User: An arginine projects from a helix in this CsbD-like domain-containing protein from Pirellulaceae, and an antibody Fv is modelled against it. These are the sequences.

Target: MNWKQVKRQWPAVQNGIKRTWGKIDEMDLKMIHGERESFIRILAQRYHYTEAVAETKVDQFVACLQPDNESHQLPSWVSQRLQRCWDHVHFTSRR

Starting Fv: VH: QVQLVQSGAEVKKPGASVKVSCKASGYSITLGDMHWVRQAPGQGLEWMGETSGYSGSPTYNEKFKGKATMTRDTSTSTAYMELSSLRSEDTAVYYCTISTKPYEALDYWGQGTLVTVSS VL: DIVMTQTPLSLSVTPGQPASISCRSSQSLLDLDGFNYLEWYLQKPGQSPKLLIYKASNRFSGVPDRFSGSGSGTDFTLKISRVEAEDVGVYYCFQNFDDPNTFGQGTKLEIK

Here is the predicted structure of the unmutated complex.
């Protein structure tokens, strides 16, 4: 997803954040409000990351966000691209 | 009624800076995203960036990072755009425009501010 | 960056005749909410740009119904059913789908 999509789809993105980072609470999500700078700052605070590390993790998370998977199916080539993105993120985060 | 009123025309020398103001009346600048658009003489429109209505955080077109600085003062309902290290190719009309819900489009425009950079 | 390509770049029309302007984007502007984030603007001579159409097909308040927008994905069209003298100016398509937001090159409409 891009950052304009993140703002438009903020309720669904919040669910992804909560699954990925358990220390991010509802007040944190309200303060983020779909905005990149706020997300980086709050993630760095809660997880004691440097801002550079938080920036990388936020941008990778947003780049690999899946479209709403409850409401419709994507074309197969789009689904395969998103899956490869997720596999890449898991590979790099384990190292 | 929503109005965006910009500061007057400016003539600058190369290397100077300029700060264009955009005052909103009839609408709070916190309820919409403020955009800046330039138009060089005889040319088309070019999007420069925006500030979030919610937080005031700017997003720049990469072309203008380091050139433009977008800020606001919510107490005066005024947005600002500062251009640094002016060059002759920065000569243009600069528009502020606000994007409001439910349209999510550039629904109100300022009158434009001509900035002339002459050597 | 999303490249917006308008055709034609110049259009000369007899009053009362229809006009059609094409805009093509280098990427789909259709978002997950089902909307196309494509807008049309008119800049009349000596004036600021004005919004005509938002989300591809919705007329902005006060825009005459002779203006209509259509299209989805990458191909969009602005139509004027009967051109009037007041319609003279430069028409721009604009995408608000991704940063940086981008305009088309503009289409200058003139009266024959």
């Amino acid at each position: 997803m891009n950052w304009k999509q993140v703002k438009r789809q903020w309720p669904a993105v919040q669910n992804g954040i909560k699954r990925t980072w358990g220390k991010i609470d509802e007040m944190d999500l309200k303060m983020i409000h779909g905005e990149r700078e706020s997300f980086i700052r709050i993630l760095a605070q809660r997880y004691h990351y440097t801002e550079a590390v938080a920036e990388t993790k936020v941008d990778q998370f947003v780049a690999c966000l899946q479209p709403d998977n409850e409401s419709h199916q994507l074309p197969s080539w789009v689904s395969q691209r998103l899956q490869r993105c997720w596999d890449h993120v898991h590979f790099t985060s384990r190292r | 009624q929503v109005q965006l009123v910009q500061s007057g025309a400016e003539v600058k020398k190369p290397g100077a800076s300029v700060k264009v103001s955009c005052k909103a009346s009839g609408y709070s600048i916190t309820l919409g995203d403020m955009h800046w658009v330039r138009q060089a003489p005889g040319q088309g429109l070019e999007w420069m960036g925006e500030t979030s209505g919610y937080s005031g955080s700017p997003t720049y077109n990469e072309k203008f990072k380091g050139k433009a600085t977008m800020t606001r003062d919510t107490s005066t309902s005024t947005a600002y755009m500062e251009l640094s290290s002016l060059r002759s190719e920065d000569t243009a009309v600069y528009y502020c425009t606000i994007s409001t819900k439910p349209y999510e489009a550039l629904d109100y425009w300022g009158q434009g501010t001509l900035v002339t950079v002459s050597s | 960056d999303i490249v917006m390509t308008q055709t034609p770049l110049s259009l000369s029309v007899t009053p009362g005749q229809p006009a059609s302007i094409s805009c093509r984007s280098s990427q789909s502007l259709l978002d997950l909410d089902g909307f196309n984030y494509l807008e049309w603007y008119l800049q009349k001579p000596g004036q600021s740009p004005k919004l005509l159409i938002y989300k591809a097909s919705n007329r902005f308040s006060g825009v005459p119904d002779r203006f209509s927008g259509s299209g989805s994905g990458t191909d969009f069209t602005l139509k004027i059913s009967r051109v009037e003298a007041e319609d003279v100016g430069v028409y721009y398509c604009f995408q608000n789908f991704d940063d940086p937001n981008t305009f088309g090159q503009g289409t200058k409409l003139e009266i024959k």

What surrounds that arginine?

Advisor: It is R8, and it shares its helix with K4 and Q5. The light chain (LC) faces them and nearby N2, while the heavy chain (HC) reaches K4 and a loop carrying H33 and E35. Numbering is sequential along each chain, and residues without HC or LC belong to the target. Every structure and effect here comes from computing and rating an interface, with nothing measured.

User: What does LC Y37R do in CDR-L1?

Advisor: Predicted affinity rises. The tyrosine lies against R8, and the arginine does too, despite bringing like charges together. LC L32 takes over packing against Q5 from LC D31. Arginines can stack, but these contacts don't clearly explain the gain. This design becomes the parent sequence.

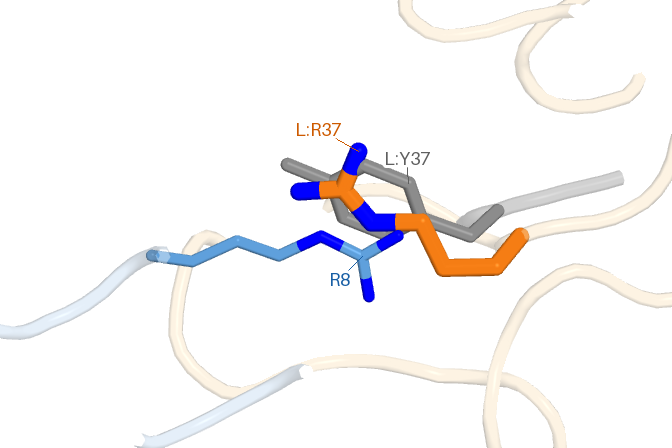
LC Y37R beside R8, with the old side chain gray, the new one orange and target residues blue. The close-ups each come from a single predicted structure, whose polar contacts are dashed; the text follows the consensus of the predictions, so the two can differ.

User: How about HC S57G with LC D31T, F97Y and D98L?

Advisor: That is a far poorer predicted binder, with no reliable placement on the target. In the parent sequence, HC S57 rests on E37, LC D31 bonds to Q5 and R8, and LC F97 and D98 meet N2. Threonine cannot keep the salt bridge to R8, though any of the edits could contribute.

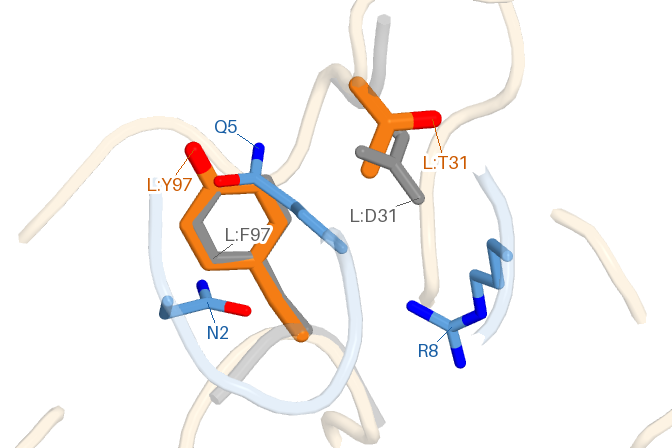
LC F97Y and D31T, overlaid on the earlier pose, with N2, Q5 and R8.

User: And HC Y54F with LC D31S, N96M and D99S?

Advisor: The calculation strongly disfavors them and leaves the binding position uncertain. They remove the HC Y54 hydroxyl, which can hydrogen-bond to the K30 backbone, the LC N96 amide that bonds to K4, and the acids that pair with R8 and K4. Their separate costs are unknown.

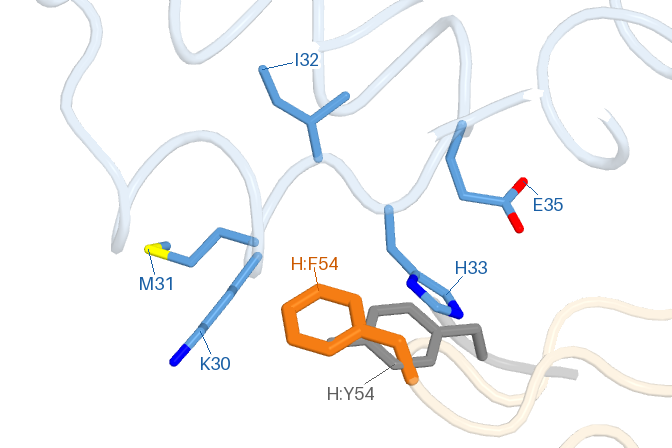
HC Y54F near K30, H33 and E35.

User: What about LC N96F alone, in CDR-L3?

Advisor: Predicted affinity is about level. Phenylalanine gives up the hydrogen bond to K4 but still lies against that lysine and keeps the backbone bond to R8. The amide therefore seems dispensable. The parent sequence stays as it is.

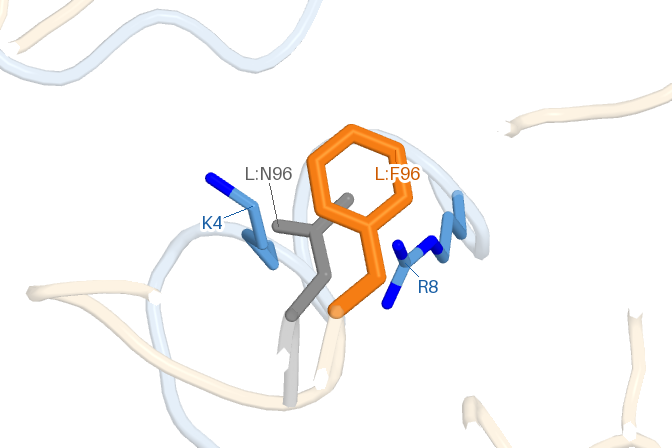
LC N96F with K4 and R8.

User: Suppose HC Y54N comes with LC L32N, N96T and N101K?

Advisor: This is expected to hurt badly, and no trustworthy pose emerges. Small polar side chains replace the HC Y54 ring against H33 and the LC L32 leucine against M1, Q5 and P67. LC 101 swaps a hydrogen bond to K4 for a positive charge. Lost packing and repulsion are both plausible causes.

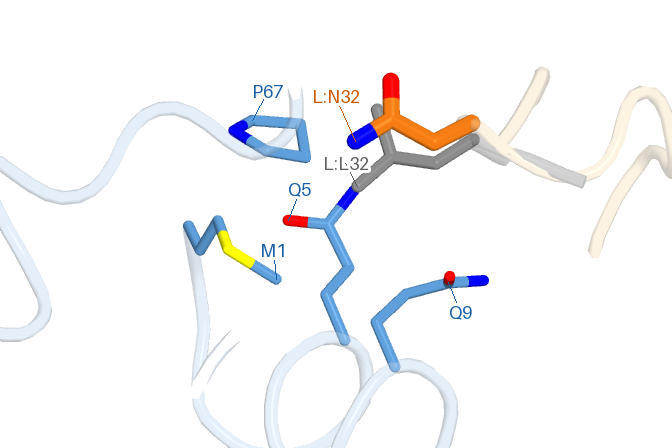
LC L32N, superimposed on the earlier pose, with M1, Q5, Q9 and P67.

User: How does HC D33E fare with LC L32F and R37Y?

Advisor: It is expected to be a weaker binder. The longer HC E33, in CDR-H1, gains a salt bridge to K7. LC F32 keeps M1 and P67 while trading Q5 for Q9 and L74, and LC N96 stops packing on K4. LC Y37 still lies against R8, but restoring it undoes the earlier favorable edit, which may account for the decline.

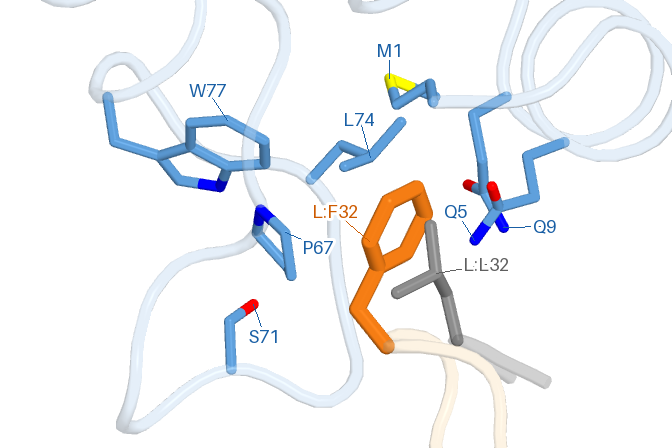
LC L32F among M1, Q5, Q9, P67 and L74.

User: What happens with LC D98P?

Advisor: Predicted affinity falls sharply, and the complex cannot be placed with confidence. The aspartate packs against N2, next to the LC F97 backbone bond to the same residue. Proline restricts the backbone and lacks an amide hydrogen, so it may distort this part of CDR-L3.

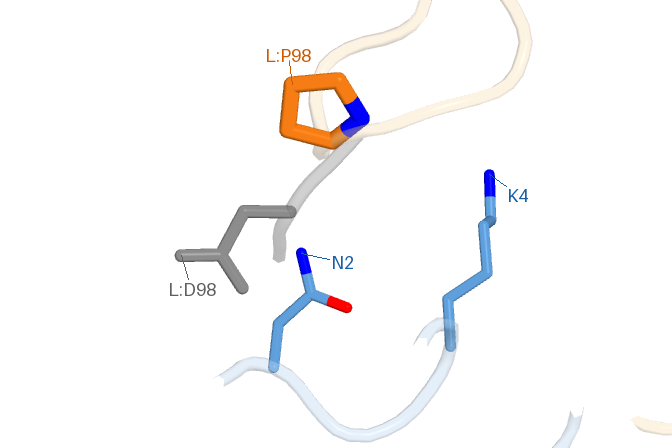
LC D98P near N2 and K4.

User: And HC S57G with LC D31G and F97K?

Advisor: The combination is a much poorer predicted binder, without a dependable pose. The glycines remove side chains that meet E37, Q5 and R8, while lysine adds positive charge near an already basic helix. The design cannot separate those effects.

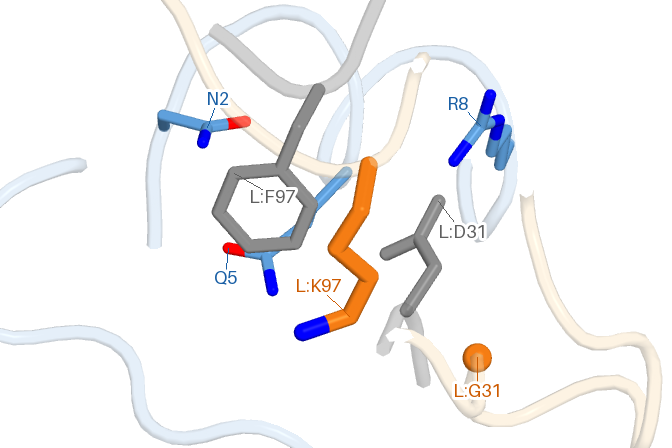
LC F97K and D31G with N2, Q5 and R8.

User: What does LC D33G do?

Advisor: It is expected to hurt. Aspartate and glycine alike only graze Q9, but LC D31 loses its bonds to Q5 and R8, and LC N96 its packing on K4. The effect looks indirect: glycine may loosen CDR-L1 and let LC D31 drift.

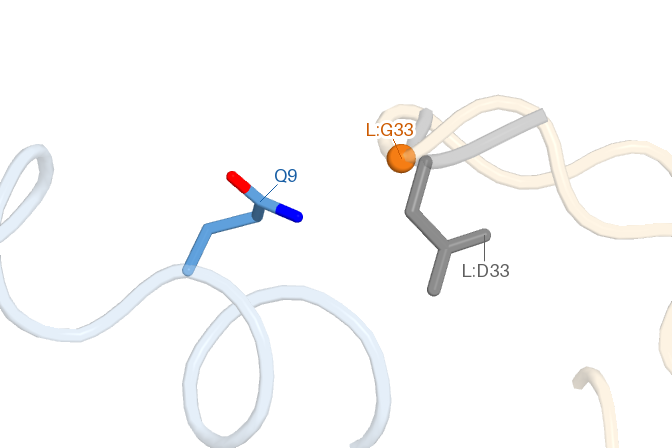
LC D33G beside Q9.

User: How about HC Y54S with LC R37W, F97D and N101Y?

Advisor: These are heavily disfavored by the calculation, which finds no convincing arrangement. Rings disappear from beside H33 and N2, while bulky ones replace the arginine against R8 and the asparagine bonded to K4. Both gaps and crowding could result.

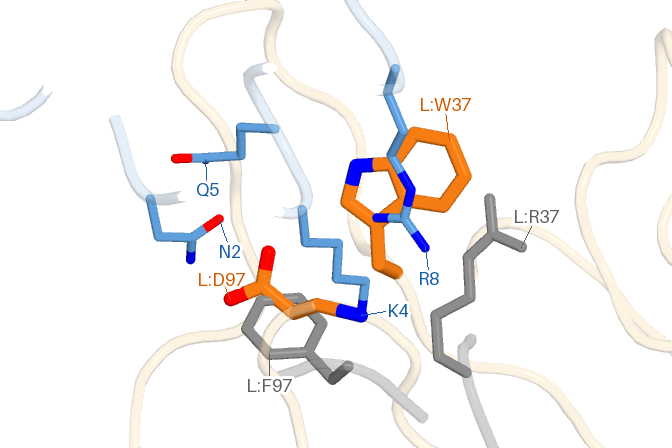
LC F97D and R37W with N2, K4, Q5 and R8.

User: What about LC D31I by itself?

Advisor: Expect a much weaker binder, whose position is unresolved. Isoleucine can form neither the hydrogen bond to Q5 nor the salt bridge to R8. This edit alone is enough for a large predicted loss, which suggests that the earlier designs replacing LC D31 suffer at least partly from losing that acid.

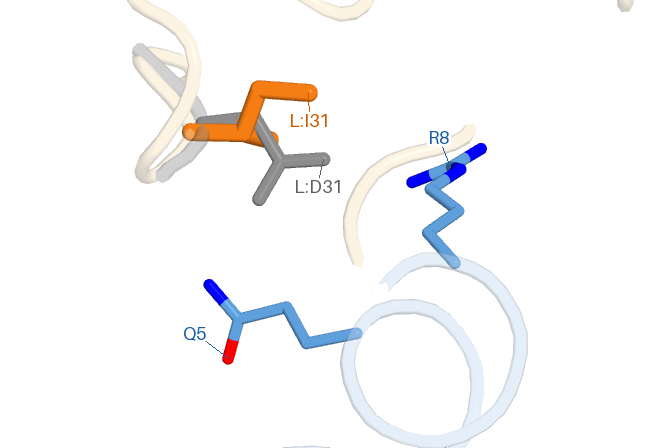
LC D31I, set onto the earlier pose, with Q5 and R8.

User: And LC D99S?

Advisor: Predicted affinity hardly moves. The salt bridge to K4 goes, serine only brushes the lysine, and LC N96 no longer packs against it. K4 has other partners in the parent sequence, HC E50 and LC N101, which may make this bridge expendable. The edit is not kept.

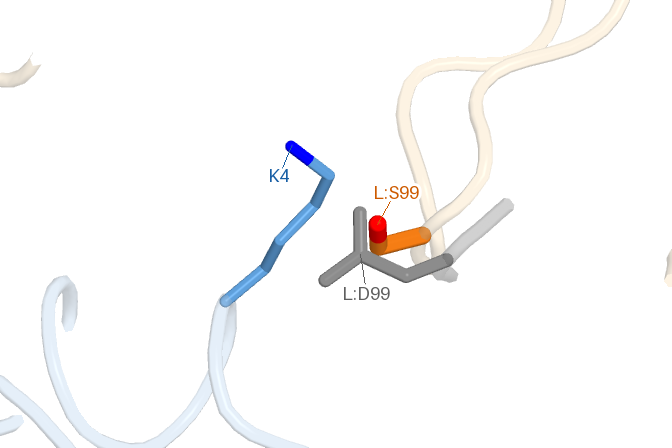
LC D99S beside K4.

User: What follows from LC F97T?

Advisor: The calculation has no real preference. The bond to N2 uses the backbone, so threonine retains it. LC D31 loses its hydrogen bond to Q5 but keeps its bridge to R8, hinting that the bridge matters more. LC N96 also loses its K4 packing. The parent sequence is unchanged.

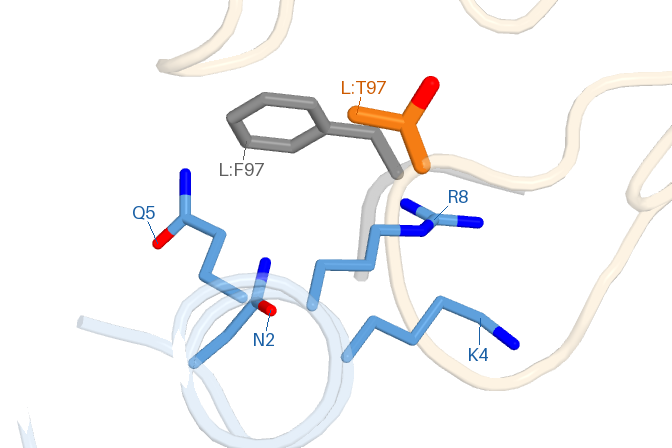
LC F97T with N2, K4, Q5 and R8.

User: What about HC S52D, S55V and E104D with LC N96F?

Advisor: This is a better predicted binder, and it becomes the parent sequence. In CDR-H2, HC D52 trades serine's hydrogen bond to E35 for a salt bridge to K7 and a hydrogen bond to H33, although its charge sits close to E35. HC V55 packs against M31, H33 and E35, where serine only skimmed E35. HC S57 also settles against E35, while HC Y54 loses its bond to the K30 backbone.

In CDR-H3, the shorter HC D104 forms a salt bridge with R8, which glutamate scarcely reached. LC F96 behaves as it does alone, where it is neutral. The gain thus probably comes from the HC edits, though none is isolated.

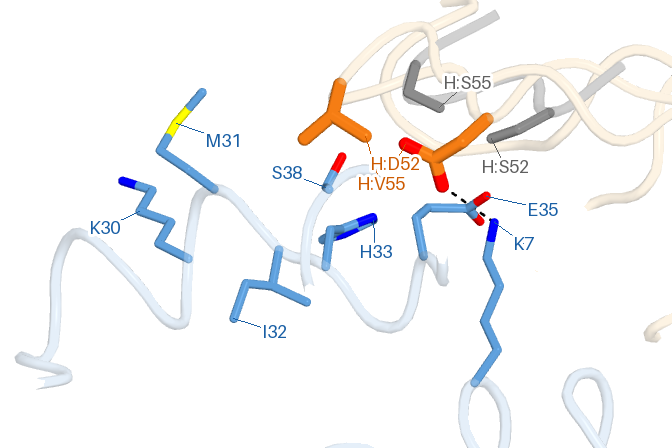
HC S55V and S52D with K7, M31, H33 and E35.

User: What does LC L32F do on its own here?

Advisor: It is expected neither to help nor to hurt. Phenylalanine covers M1, Q5 and P67 just as leucine does, so this patch seems to accept either hydrophobic side chain. The parent sequence keeps leucine.

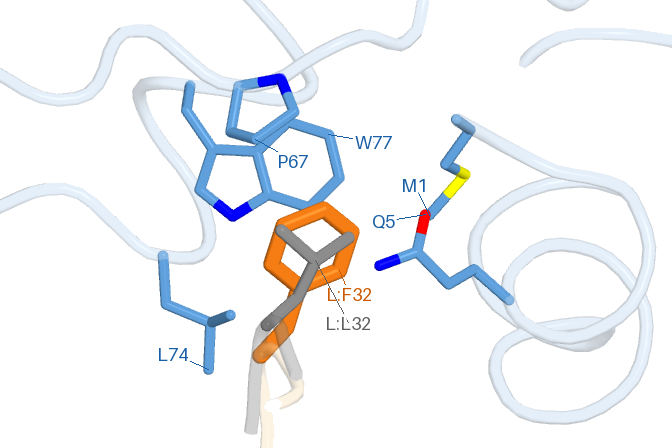
LC L32F with M1, Q5 and P67.

User: And HC Y54R with LC D31R and F96Y?

Advisor: Predicted affinity plunges, leaving no credible pose. HC 54 loses its ring against K30 and H33, LC 96 gains a hydroxyl near K4, and LC 31 turns from acid to base opposite R8. That reversal is a likely culprit given LC D31I, but the other edits may contribute.

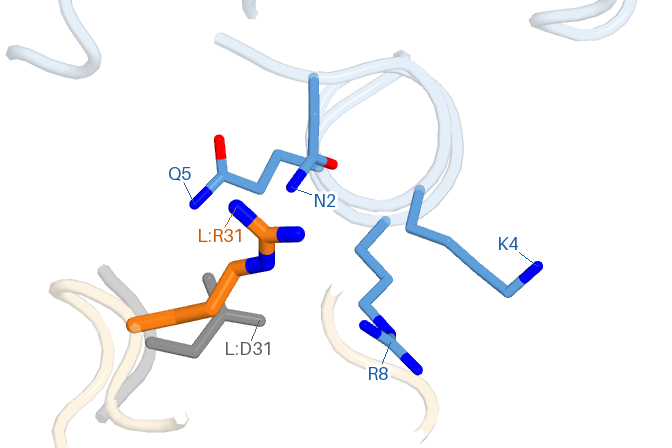
LC D31R, mapped onto the earlier pose, with N2, K4, Q5 and R8.

User: How do HC E50N and P102E fare with LC N101S?

Advisor: Together they are favored by the calculation and are carried forward. HC N50 gives up the salt bridge to K4, and LC S101 gives up the hydrogen bond to it. HC 102 makes no lasting contact as proline or glutamate. Meanwhile, LC D99 gains packing against K4, and HC D52 against H33. The interface may settle more snugly, but the contacts offer no clear explanation.

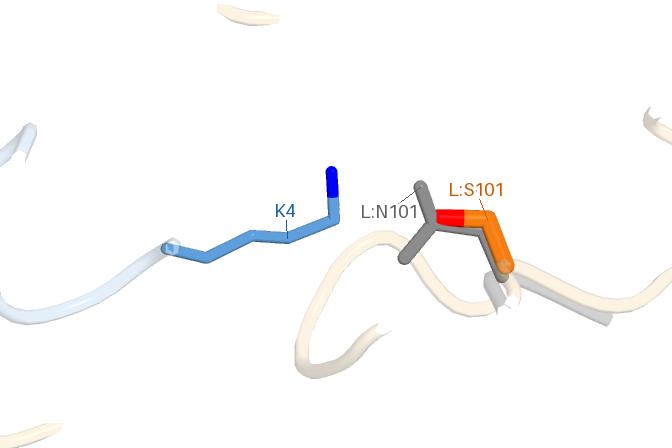
LC N101S beside K4.

User: Which design is best overall?

Advisor: That last one, with HC E50N, S52D, S55V, P102E and E104D, plus LC Y37R, N96F and N101S. It is a far better predicted binder than the start, although its modelled interface is only moderately confident.

Final Fv: VH: QVQLVQSGAEVKKPGASVKVSCKASGYSITLGDMHWVRQAPGQGLEWMGNTDGYVGSPTYNEKFKGKATMTRDTSTSTAYMELSSLRSEDTAVYYCTISTKEYDALDYWGQGTLVTVSS VL: DIVMTQTPLSLSVTPGQPASISCRSSQSLLDLDGFNRLEWYLQKPGQSPKLLIYKASNRFSGVPDRFSGSGSGTDFTLKISRVEAEDVGVYYCFQFFDDPSTFGQGTKLEIK

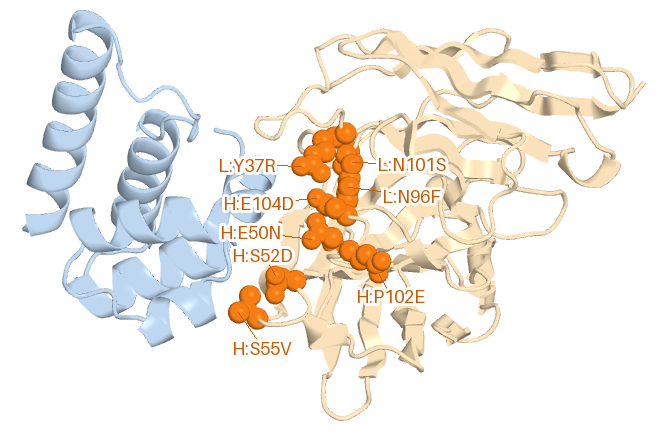
The whole final complex, with the target pale blue, the binder pale orange and side chains that differ from the start as orange spheres.

User: So what does this target want from a binder?

Advisor: The predictions favor acids facing its basic helix. The clearest case is LC D31 at R8. In the best design, HC D104 also pairs with R8, HC D33 and D52 with K7, and LC D99 with K4, although individual bonds to K4 appear negotiable. Charge is not the whole story, since arginine is favored over tyrosine at LC 37, right beside R8.

Around those charges, the favored design supplies packing: HC V55 and Y54 at the H33 loop, and leucine at LC 32 against Q5 and P67, where phenylalanine does about as well. LC 96 and 97 bond to R8 and N2 through their backbones and tolerate some side-chain variation.

The predictions argue against replacing LC D31, or putting proline at LC 98 or glycine at LC 33. Every design that replaces HC Y54 also fares poorly, but always alongside other edits, so keeping its ring is only a precaution.